Side-chain edits in a nanobody against HPr

A methionine on a helix of HPr, the bacterial phosphocarrier protein, stood out at the site studied here. With an isoleucine and another methionine it formed a hydrophobic patch, bordered by serines and basic residues.

The target sequence: MKEVKVKVVNPTGLHARPASLLVKEAAKYKSSITLTKNGKDYNAKSIMSVMAMGAAMGEELVLKVNGEDEDVAVTTIKNLIESFKD

The starting nanobody (VHH): EVQLLESGGGEVQPGGSLRLSCAASGFTIEDAWISWYRQAPGKQREWVSIITGEDVTSYAESVKGRFTISRDNAKNTLYLQMSSLRAEDTAVYYCARINEGRVGDSFGAAEYWGQGTLVTVKP

All structures and outcomes below came from computational prediction rather than measurement, and real binding may differ. Numbering runs sequentially along each chain, without an antibody scheme.

In the starting model, the binder's Trp33 in CDR1 covered HPr's Ala16, Ser20, Ile47 and Met51, while framework Trp47 met HPr's Met48. CDR2 contributed Thr52, Glu54 and Val56, and CDR3 added Glu100 and Phe107. Each candidate was made from the incumbent, the best design so far, and compared with it.

1. Phe107 to Val, in CDR3, left predicted affinity about the same. The phenylalanine had rested against HPr's Met48, whereas valine made no lasting contact. The binder's Val103 took up contact with Met48, which may have offset the loss. The starting design remained the incumbent.

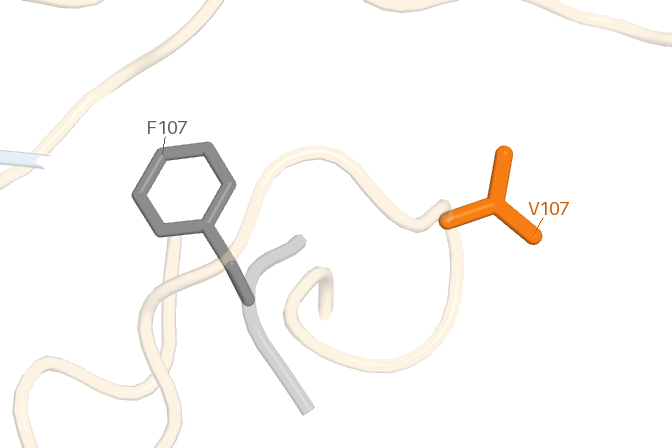
Phe107 to Val, with the old binder laid onto the new pose, the old side chain gray and the new one orange; target residues, blue in close-ups, were too distant to draw. Dashes in these pictures mark polar contacts in a single prediction; some don't hold up in repeat predictions, and the text doesn't count them.

2. Trp33 to Phe, Val56 to Ile and Phe107 to His together gave lower predicted affinity. Phe33 no longer reached HPr's Ser20, Ile56 lost HPr's Val23, and His107 lay against the target's His15 instead of Met48. The binder shifted, and although its Ile50 and Thr52 gained contacts, its Glu54 lost packing against HPr's Arg17 and a backbone hydrogen bond to Lys24. No single edit could be blamed, and none was kept.

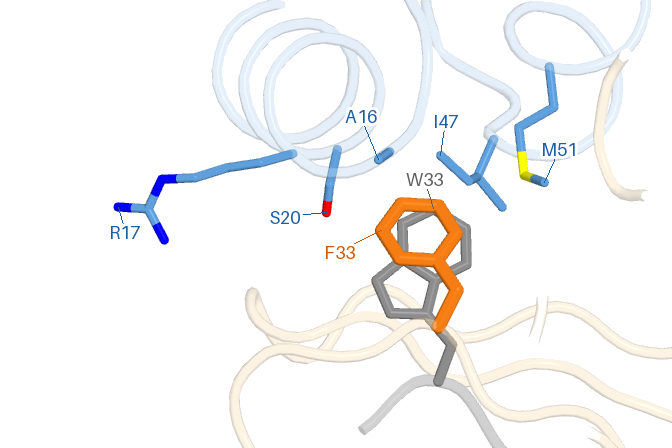
Trp33 to Phe, with HPr's Ala16, Arg17, Ser20, Ile47 and Met51.

3. With Val56 to Gln, in CDR2, predicted affinity was far lower. Valine had nestled among HPr's Val23, Lys24 and Ile47, but the glutamine candidate could not be placed reliably. A longer, polar side chain probably suited this largely aliphatic surface poorly. Valine stayed.

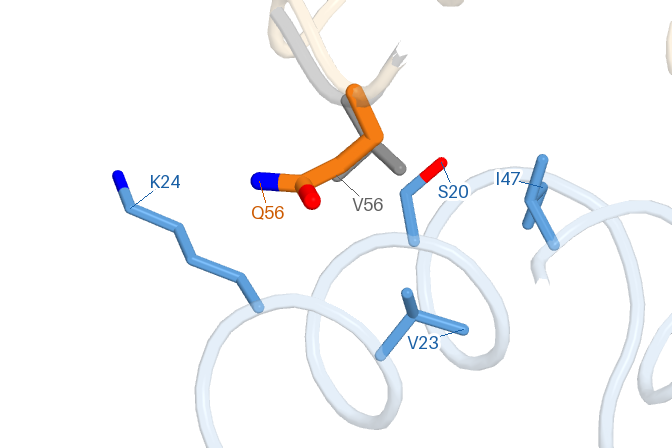
Val56 to Gln, with HPr's Ser20, Val23, Lys24 and Ile47.

4. Glu54 to Leu in CDR2, combined with Val103 to Phe and Phe107 to Trp in CDR3, lowered predicted affinity. Leu54 touched HPr's Arg17, Ser20 and Leu21 and kept the backbone hydrogen bond to Lys24, but gave up glutamate's salt bridge to Arg17 and hydrogen bond to Ser20. Phe103 covered HPr's Met48 and Met51, where valine had only grazed Met51, while Trp107 lost hold of Met48. The missing polar bonds may have outweighed the added packing, though the edits were not separated. All were dropped.

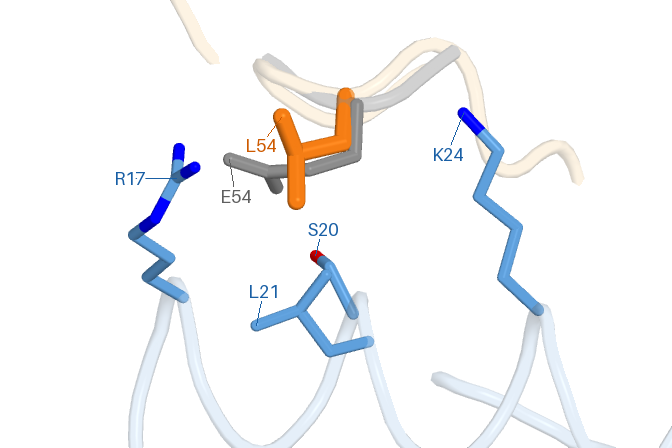
Glu54 to Leu, with HPr's Arg17, Ser20, Leu21 and Lys24.

5. Thr52 to Asp, in CDR2, made predicted affinity much lower. Threonine had hydrogen-bonded to HPr's Ser20 while leaning on Ile47, and with aspartate no dependable binding arrangement emerged. Burying a charge beside that isoleucine was a plausible cost. The incumbent stood.

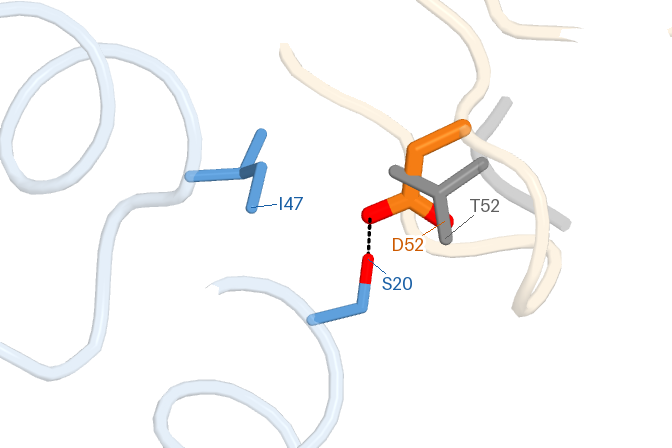
Thr52 to Asp, with HPr's Ser20 and Ile47.

6. For Ser58 to Ile, also in CDR2, predicted affinity came out far lower. Serine had only brushed HPr's Ile47 and Met48, and the isoleucine candidate yielded no trustworthy complex to explain the drop. Hydrophobic neighbours were evidently no guarantee that a hydrophobic edit would help. It was discarded.

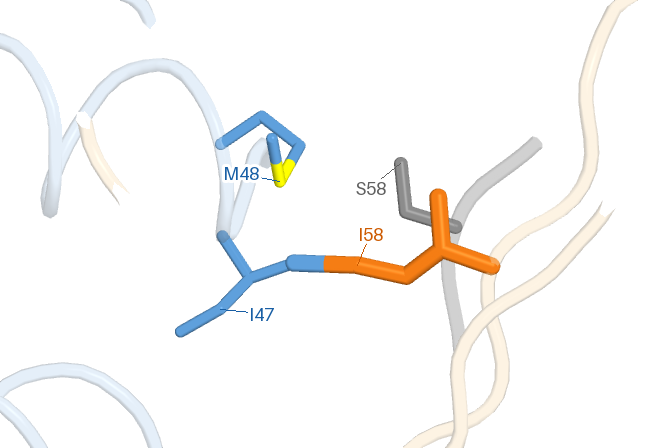
Ser58 to Ile, with HPr's Ile47 and Met48.

7. Glu54 to Gly lowered predicted affinity sharply. It removed the side chain that had paired with HPr's Arg17 and hydrogen-bonded to Ser20, and the binder's placement became uncertain. Glycine may also have loosened the CDR2 loop. Glutamate was retained.

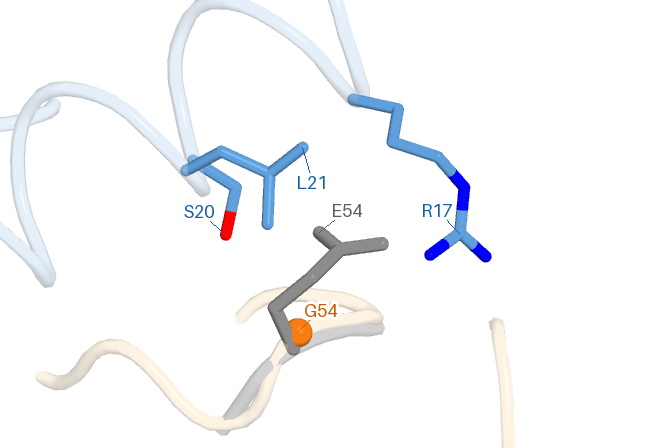
Glu54 to Gly, with HPr's Arg17, Ser20 and Leu21.

8. The candidate carrying Thr52 to Val had lower predicted affinity. Valine, similar in shape but lacking the hydroxyl, kept the contact with HPr's Ile47 and lost the hydrogen bond to Ser20. The binder moved, and its Glu54 lost its own bond to Ser20 and its packing against Arg17. New contacts, including a salt bridge from Glu54 to HPr's Lys24, did not compensate. The hydroxyl seemed to help position CDR2, and threonine stayed.

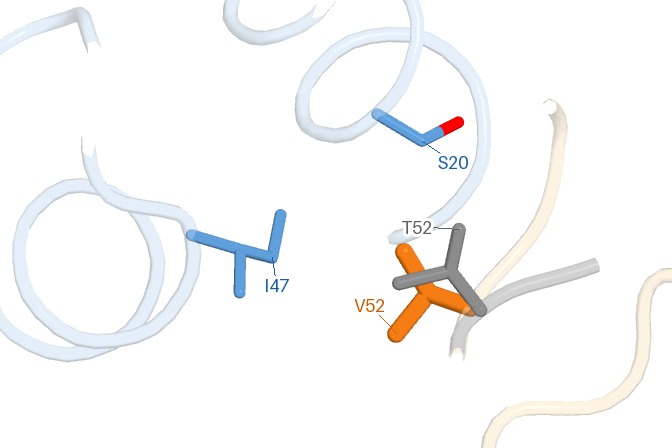
Thr52 to Val, with HPr's Ser20 and Ile47.

9. After Val56 to Tyr, predicted affinity was much lower. Valine's fit against HPr's Val23, Lys24 and Ile47 gave way to a complex that could not be modelled with confidence. Together with the glutamine result, this suggested a space suited to a compact, nonpolar side chain. The edit was not kept.

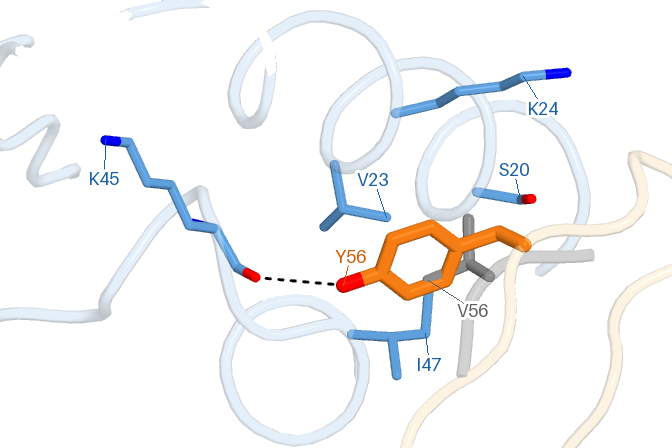
Val56 to Tyr, with HPr's Ser20, Val23, Lys24, Lys45 and Ile47.

10. Glu54 to Thr resulted in lower predicted affinity. Threonine preserved the hydrogen bond to HPr's Ser20 and the backbone bond to Lys24, but no longer engaged Arg17. Elsewhere, the binder's Val103 replaced Phe107 against HPr's Met48. The drop was milder than with glycine, suggesting that both the Ser20 bond and the salt bridge mattered. The incumbent held.

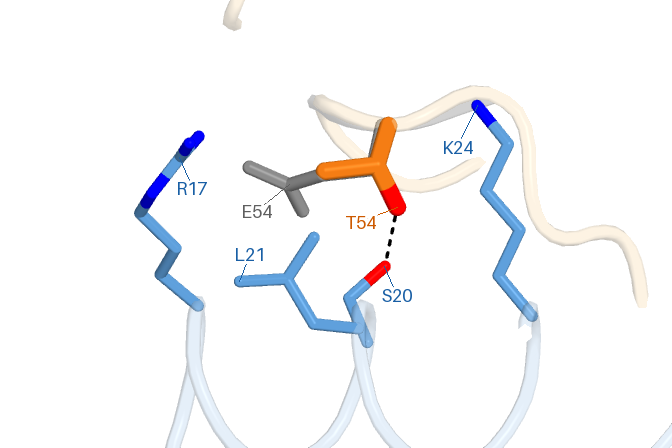
Glu54 to Thr, with HPr's Arg17, Ser20, Leu21 and Lys24.

11. Combining Trp33 to Ile, Ser58 to Phe and Phe107 to His lowered predicted affinity. Of tryptophan's target partners, Ile33 kept only Ala16. Phe58 spread across HPr's Ser20, Val23, Lys24 and Ile47, while His107 left Met48 for His15 and Ala16, hydrogen-bonding to the latter's backbone. In the shifted complex, the binder's Thr52 lost HPr's Ile47 and its Glu54 lost Ser20, so the new contacts apparently came at the expense of existing ones. None of the edits went forward.

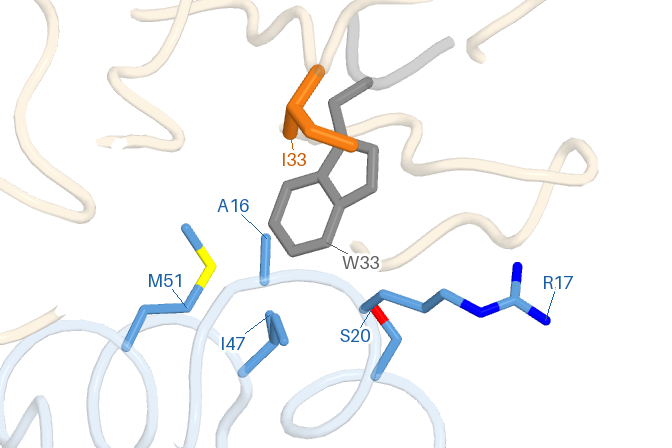
Trp33 to Ile, with HPr's Ala16, Arg17, Ser20, Ile47 and Met51.

12. With Glu100 to Val, in CDR3, predicted affinity was essentially unchanged. Both side chains lay against HPr's Ala16, so that contact seemed not to depend on charge. The incumbent kept its glutamate.

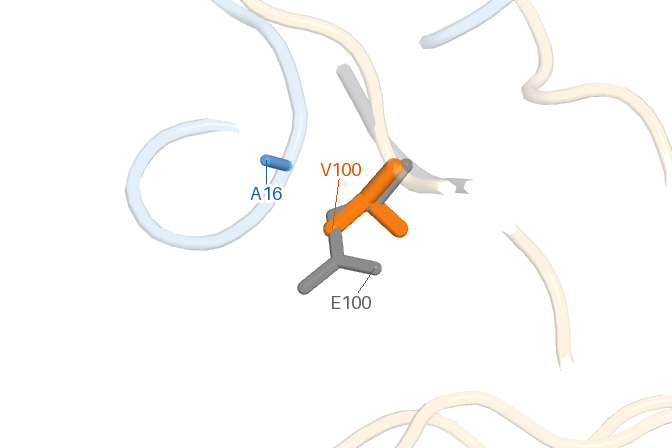
Glu100 to Val, with HPr's Ala16.

13. Thr52 to Ile, Ser58 to Val and Phe107 to Pro gave far lower predicted affinity as a set. No reliable complex was obtained, so the new contacts were unknown. Isoleucine could not supply threonine's hydrogen bond to HPr's Ser20, a possible contributor, but the effect of each edit remained unresolved. The set was dropped.

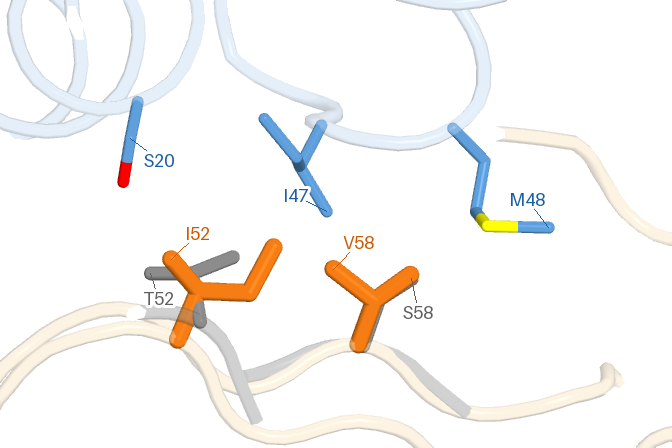
Thr52 to Ile and Ser58 to Val, with the candidate laid onto the earlier design's pose beside HPr's Ser20, Ile47 and Met48.

14. Trp33 to Ile, on its own, left predicted affinity roughly level. Isoleucine held HPr's Ala16 and Met51 but not Ser20 or Ile47. Perhaps in compensation, the binder's Ile50, Thr52 and Val103 gained packing against the target's Met48, Ser20 and Gly54, respectively. This edit alone therefore seemed insufficient to explain candidate 11. Without a gain, tryptophan stayed.

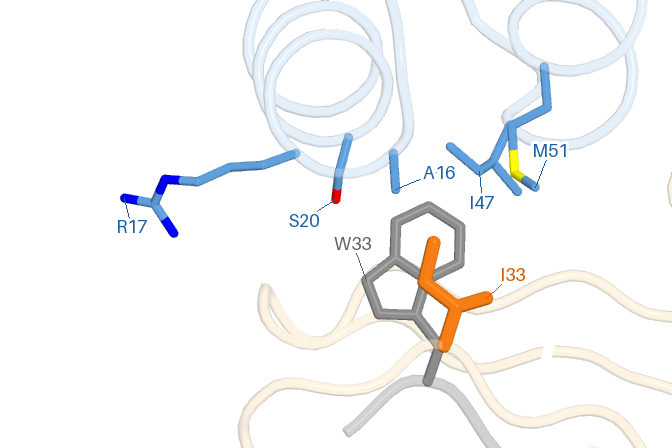
Trp33 to Ile, with HPr's Ala16, Arg17, Ser20, Ile47 and Met51.

15. When Thr52 to Ile came with Ser58 to Arg and Phe107 to Leu, predicted affinity was far lower. The binder had no credible placement on HPr. Like candidate 13, it lacked the hydroxyl that had bonded to the target's Ser20, although the long, cationic arginine or the leucine could also have contributed. The starting design was still the incumbent.

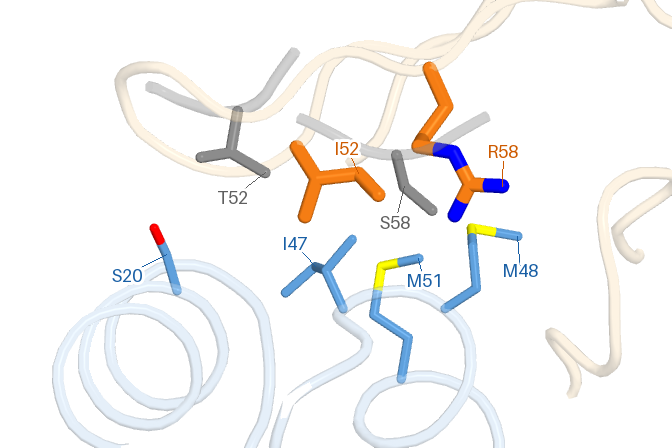
Thr52 to Ile and Ser58 to Arg, with HPr's Ser20, Ile47, Met48 and Met51.

16. Ser58 to Asp gave higher predicted affinity. Where serine had made only glancing contact, aspartate sat against HPr's Ile47 and Met48 and hydrogen-bonded to Ser46 and the backbone of Met48. These residues lay at the start of a helix, where free backbone NH groups and a partial positive charge probably favored a short carboxylate. The binder's Ile50 also gained HPr's Met48 as Phe107 left it, and its Arg102 and Val103 reached HPr's Thr12 and Leu14, respectively. This candidate became the incumbent.

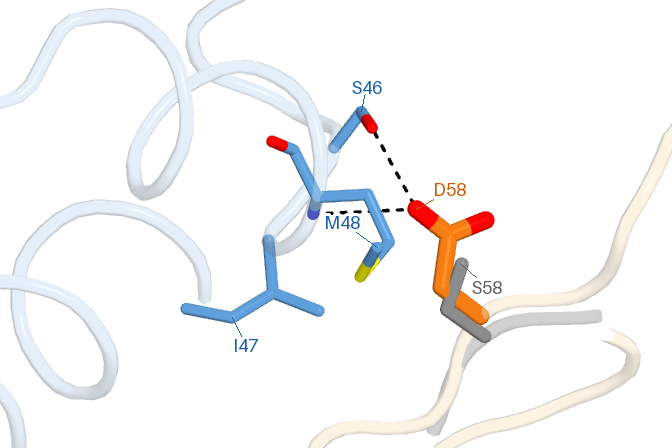
Ser58 to Asp, with HPr's Ser46, Ile47 and Met48.

17. With Asp58 to Thr, predicted affinity was far lower than the new incumbent's. Threonine merely skimmed HPr's Ser46 and Ile47, without aspartate's hydrogen bonds. The binder shifted, and CDR3 lost contacts with the target's Thr12, Leu14 and His15. Like serine, threonine offered a neutral hydroxyl, apparently no substitute for the carboxylate. Asp58 was retained.

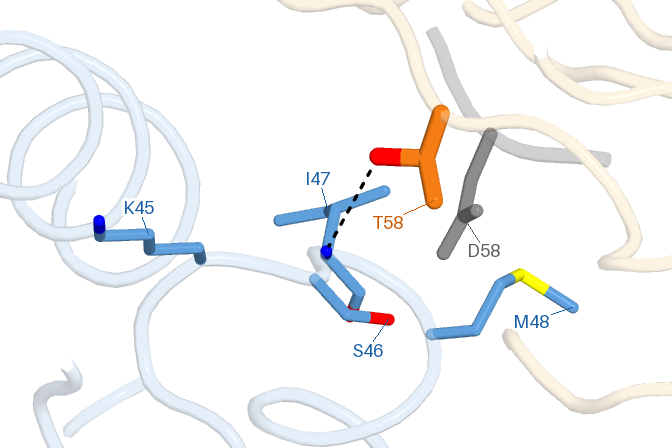
Asp58 to Thr, with HPr's Lys45, Ser46, Ile47 and Met48.

18. Phe107 to Pro, with Asp58 in place, led to higher predicted affinity. In the incumbent, phenylalanine had lain against HPr's His15, Ala16 and Met51, yet proline made no persistent contact. The binder repositioned: its Val103 left HPr's Leu14 and His15 for Met51, and its Arg102 left Thr12. These contacts did not readily explain the gain, though proline may have stabilized a useful CDR3 shape. The edit was carried forward alongside Asp58.

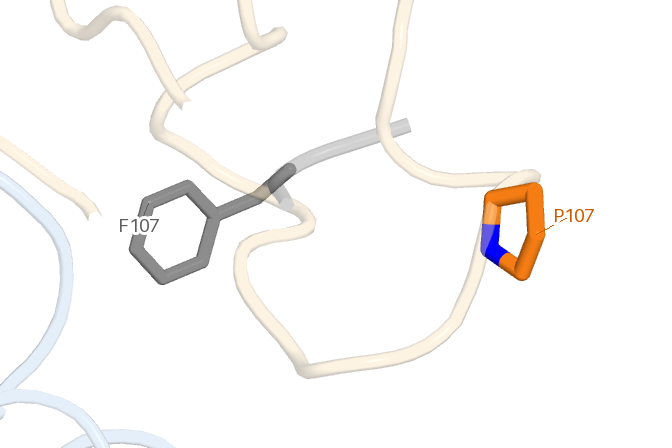
Phe107 to Pro, with the old binder laid onto the new pose and no target residue near enough to draw.

19. Ile34 to Met in CDR1, with Gly101 to Arg and Gly104 to Ser in CDR3, made predicted affinity higher. Binder positions 34 and 101 had no stable contact with HPr before or after, and Ser104 gained only a light touch on the target's Met48. The contacts thus offered little explanation. Replacing glycines may have stiffened the loop, and methionine may have altered internal packing, but no edit could be credited alone. All three entered the incumbent.

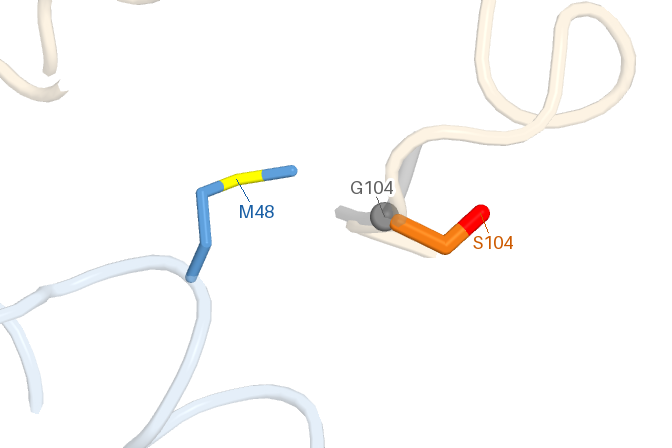
Gly104 to Ser, with HPr's Met48.

Candidate 19 was the best design overall, with far higher predicted affinity than the start and a confidently modelled interface. It carried Ile34 to Met, Ser58 to Asp, Gly101 to Arg, Gly104 to Ser and Phe107 to Pro.

Its sequence: EVQLLESGGGEVQPGGSLRLSCAASGFTIEDAWMSWYRQAPGKQREWVSIITGEDVTDYAESVKGRFTISRDNAKNTLYLQMSSLRAEDTAVYYCARINERRVSDSPGAAEYWGQGTLVTVKP

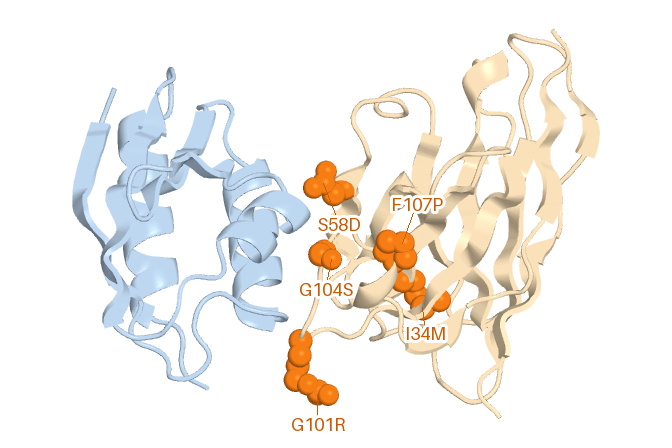
The whole final complex, with HPr pale blue, the binder pale orange and the side chains that differ from the start as orange spheres.

Against HPr, the predictions favored an interface carried by CDR2. They preferred aspartate at binder position 58 to bond with the target's Ser46 and the backbone of Ile47 and Met48, and glutamate at 54 to reach both Arg17 and Ser20. Threonine at 52 supplied a hydroxyl for HPr's Ser20 and a nonpolar face for Ile47, while a compact valine at 56 fitted among Val23, Lys24 and Ile47. Around these, the binder's hydrophobic Trp33, Trp47, Ile50 and Val103 covered the target's patch of Ile47, Met48 and Met51.

The predictions allowed more freedom outside CDR2, tolerating isoleucine at binder position 33 and valine at 100 or 107, and favoring proline at 107 when Asp58 was present. They disfavored replacing threonine at 52 with an acidic or purely nonpolar residue, removing the acid at 54, placing a long polar or aromatic side chain at 56, and using isoleucine or a neutral hydroxyl at 58, where a short acid could meet the start of the target's helix.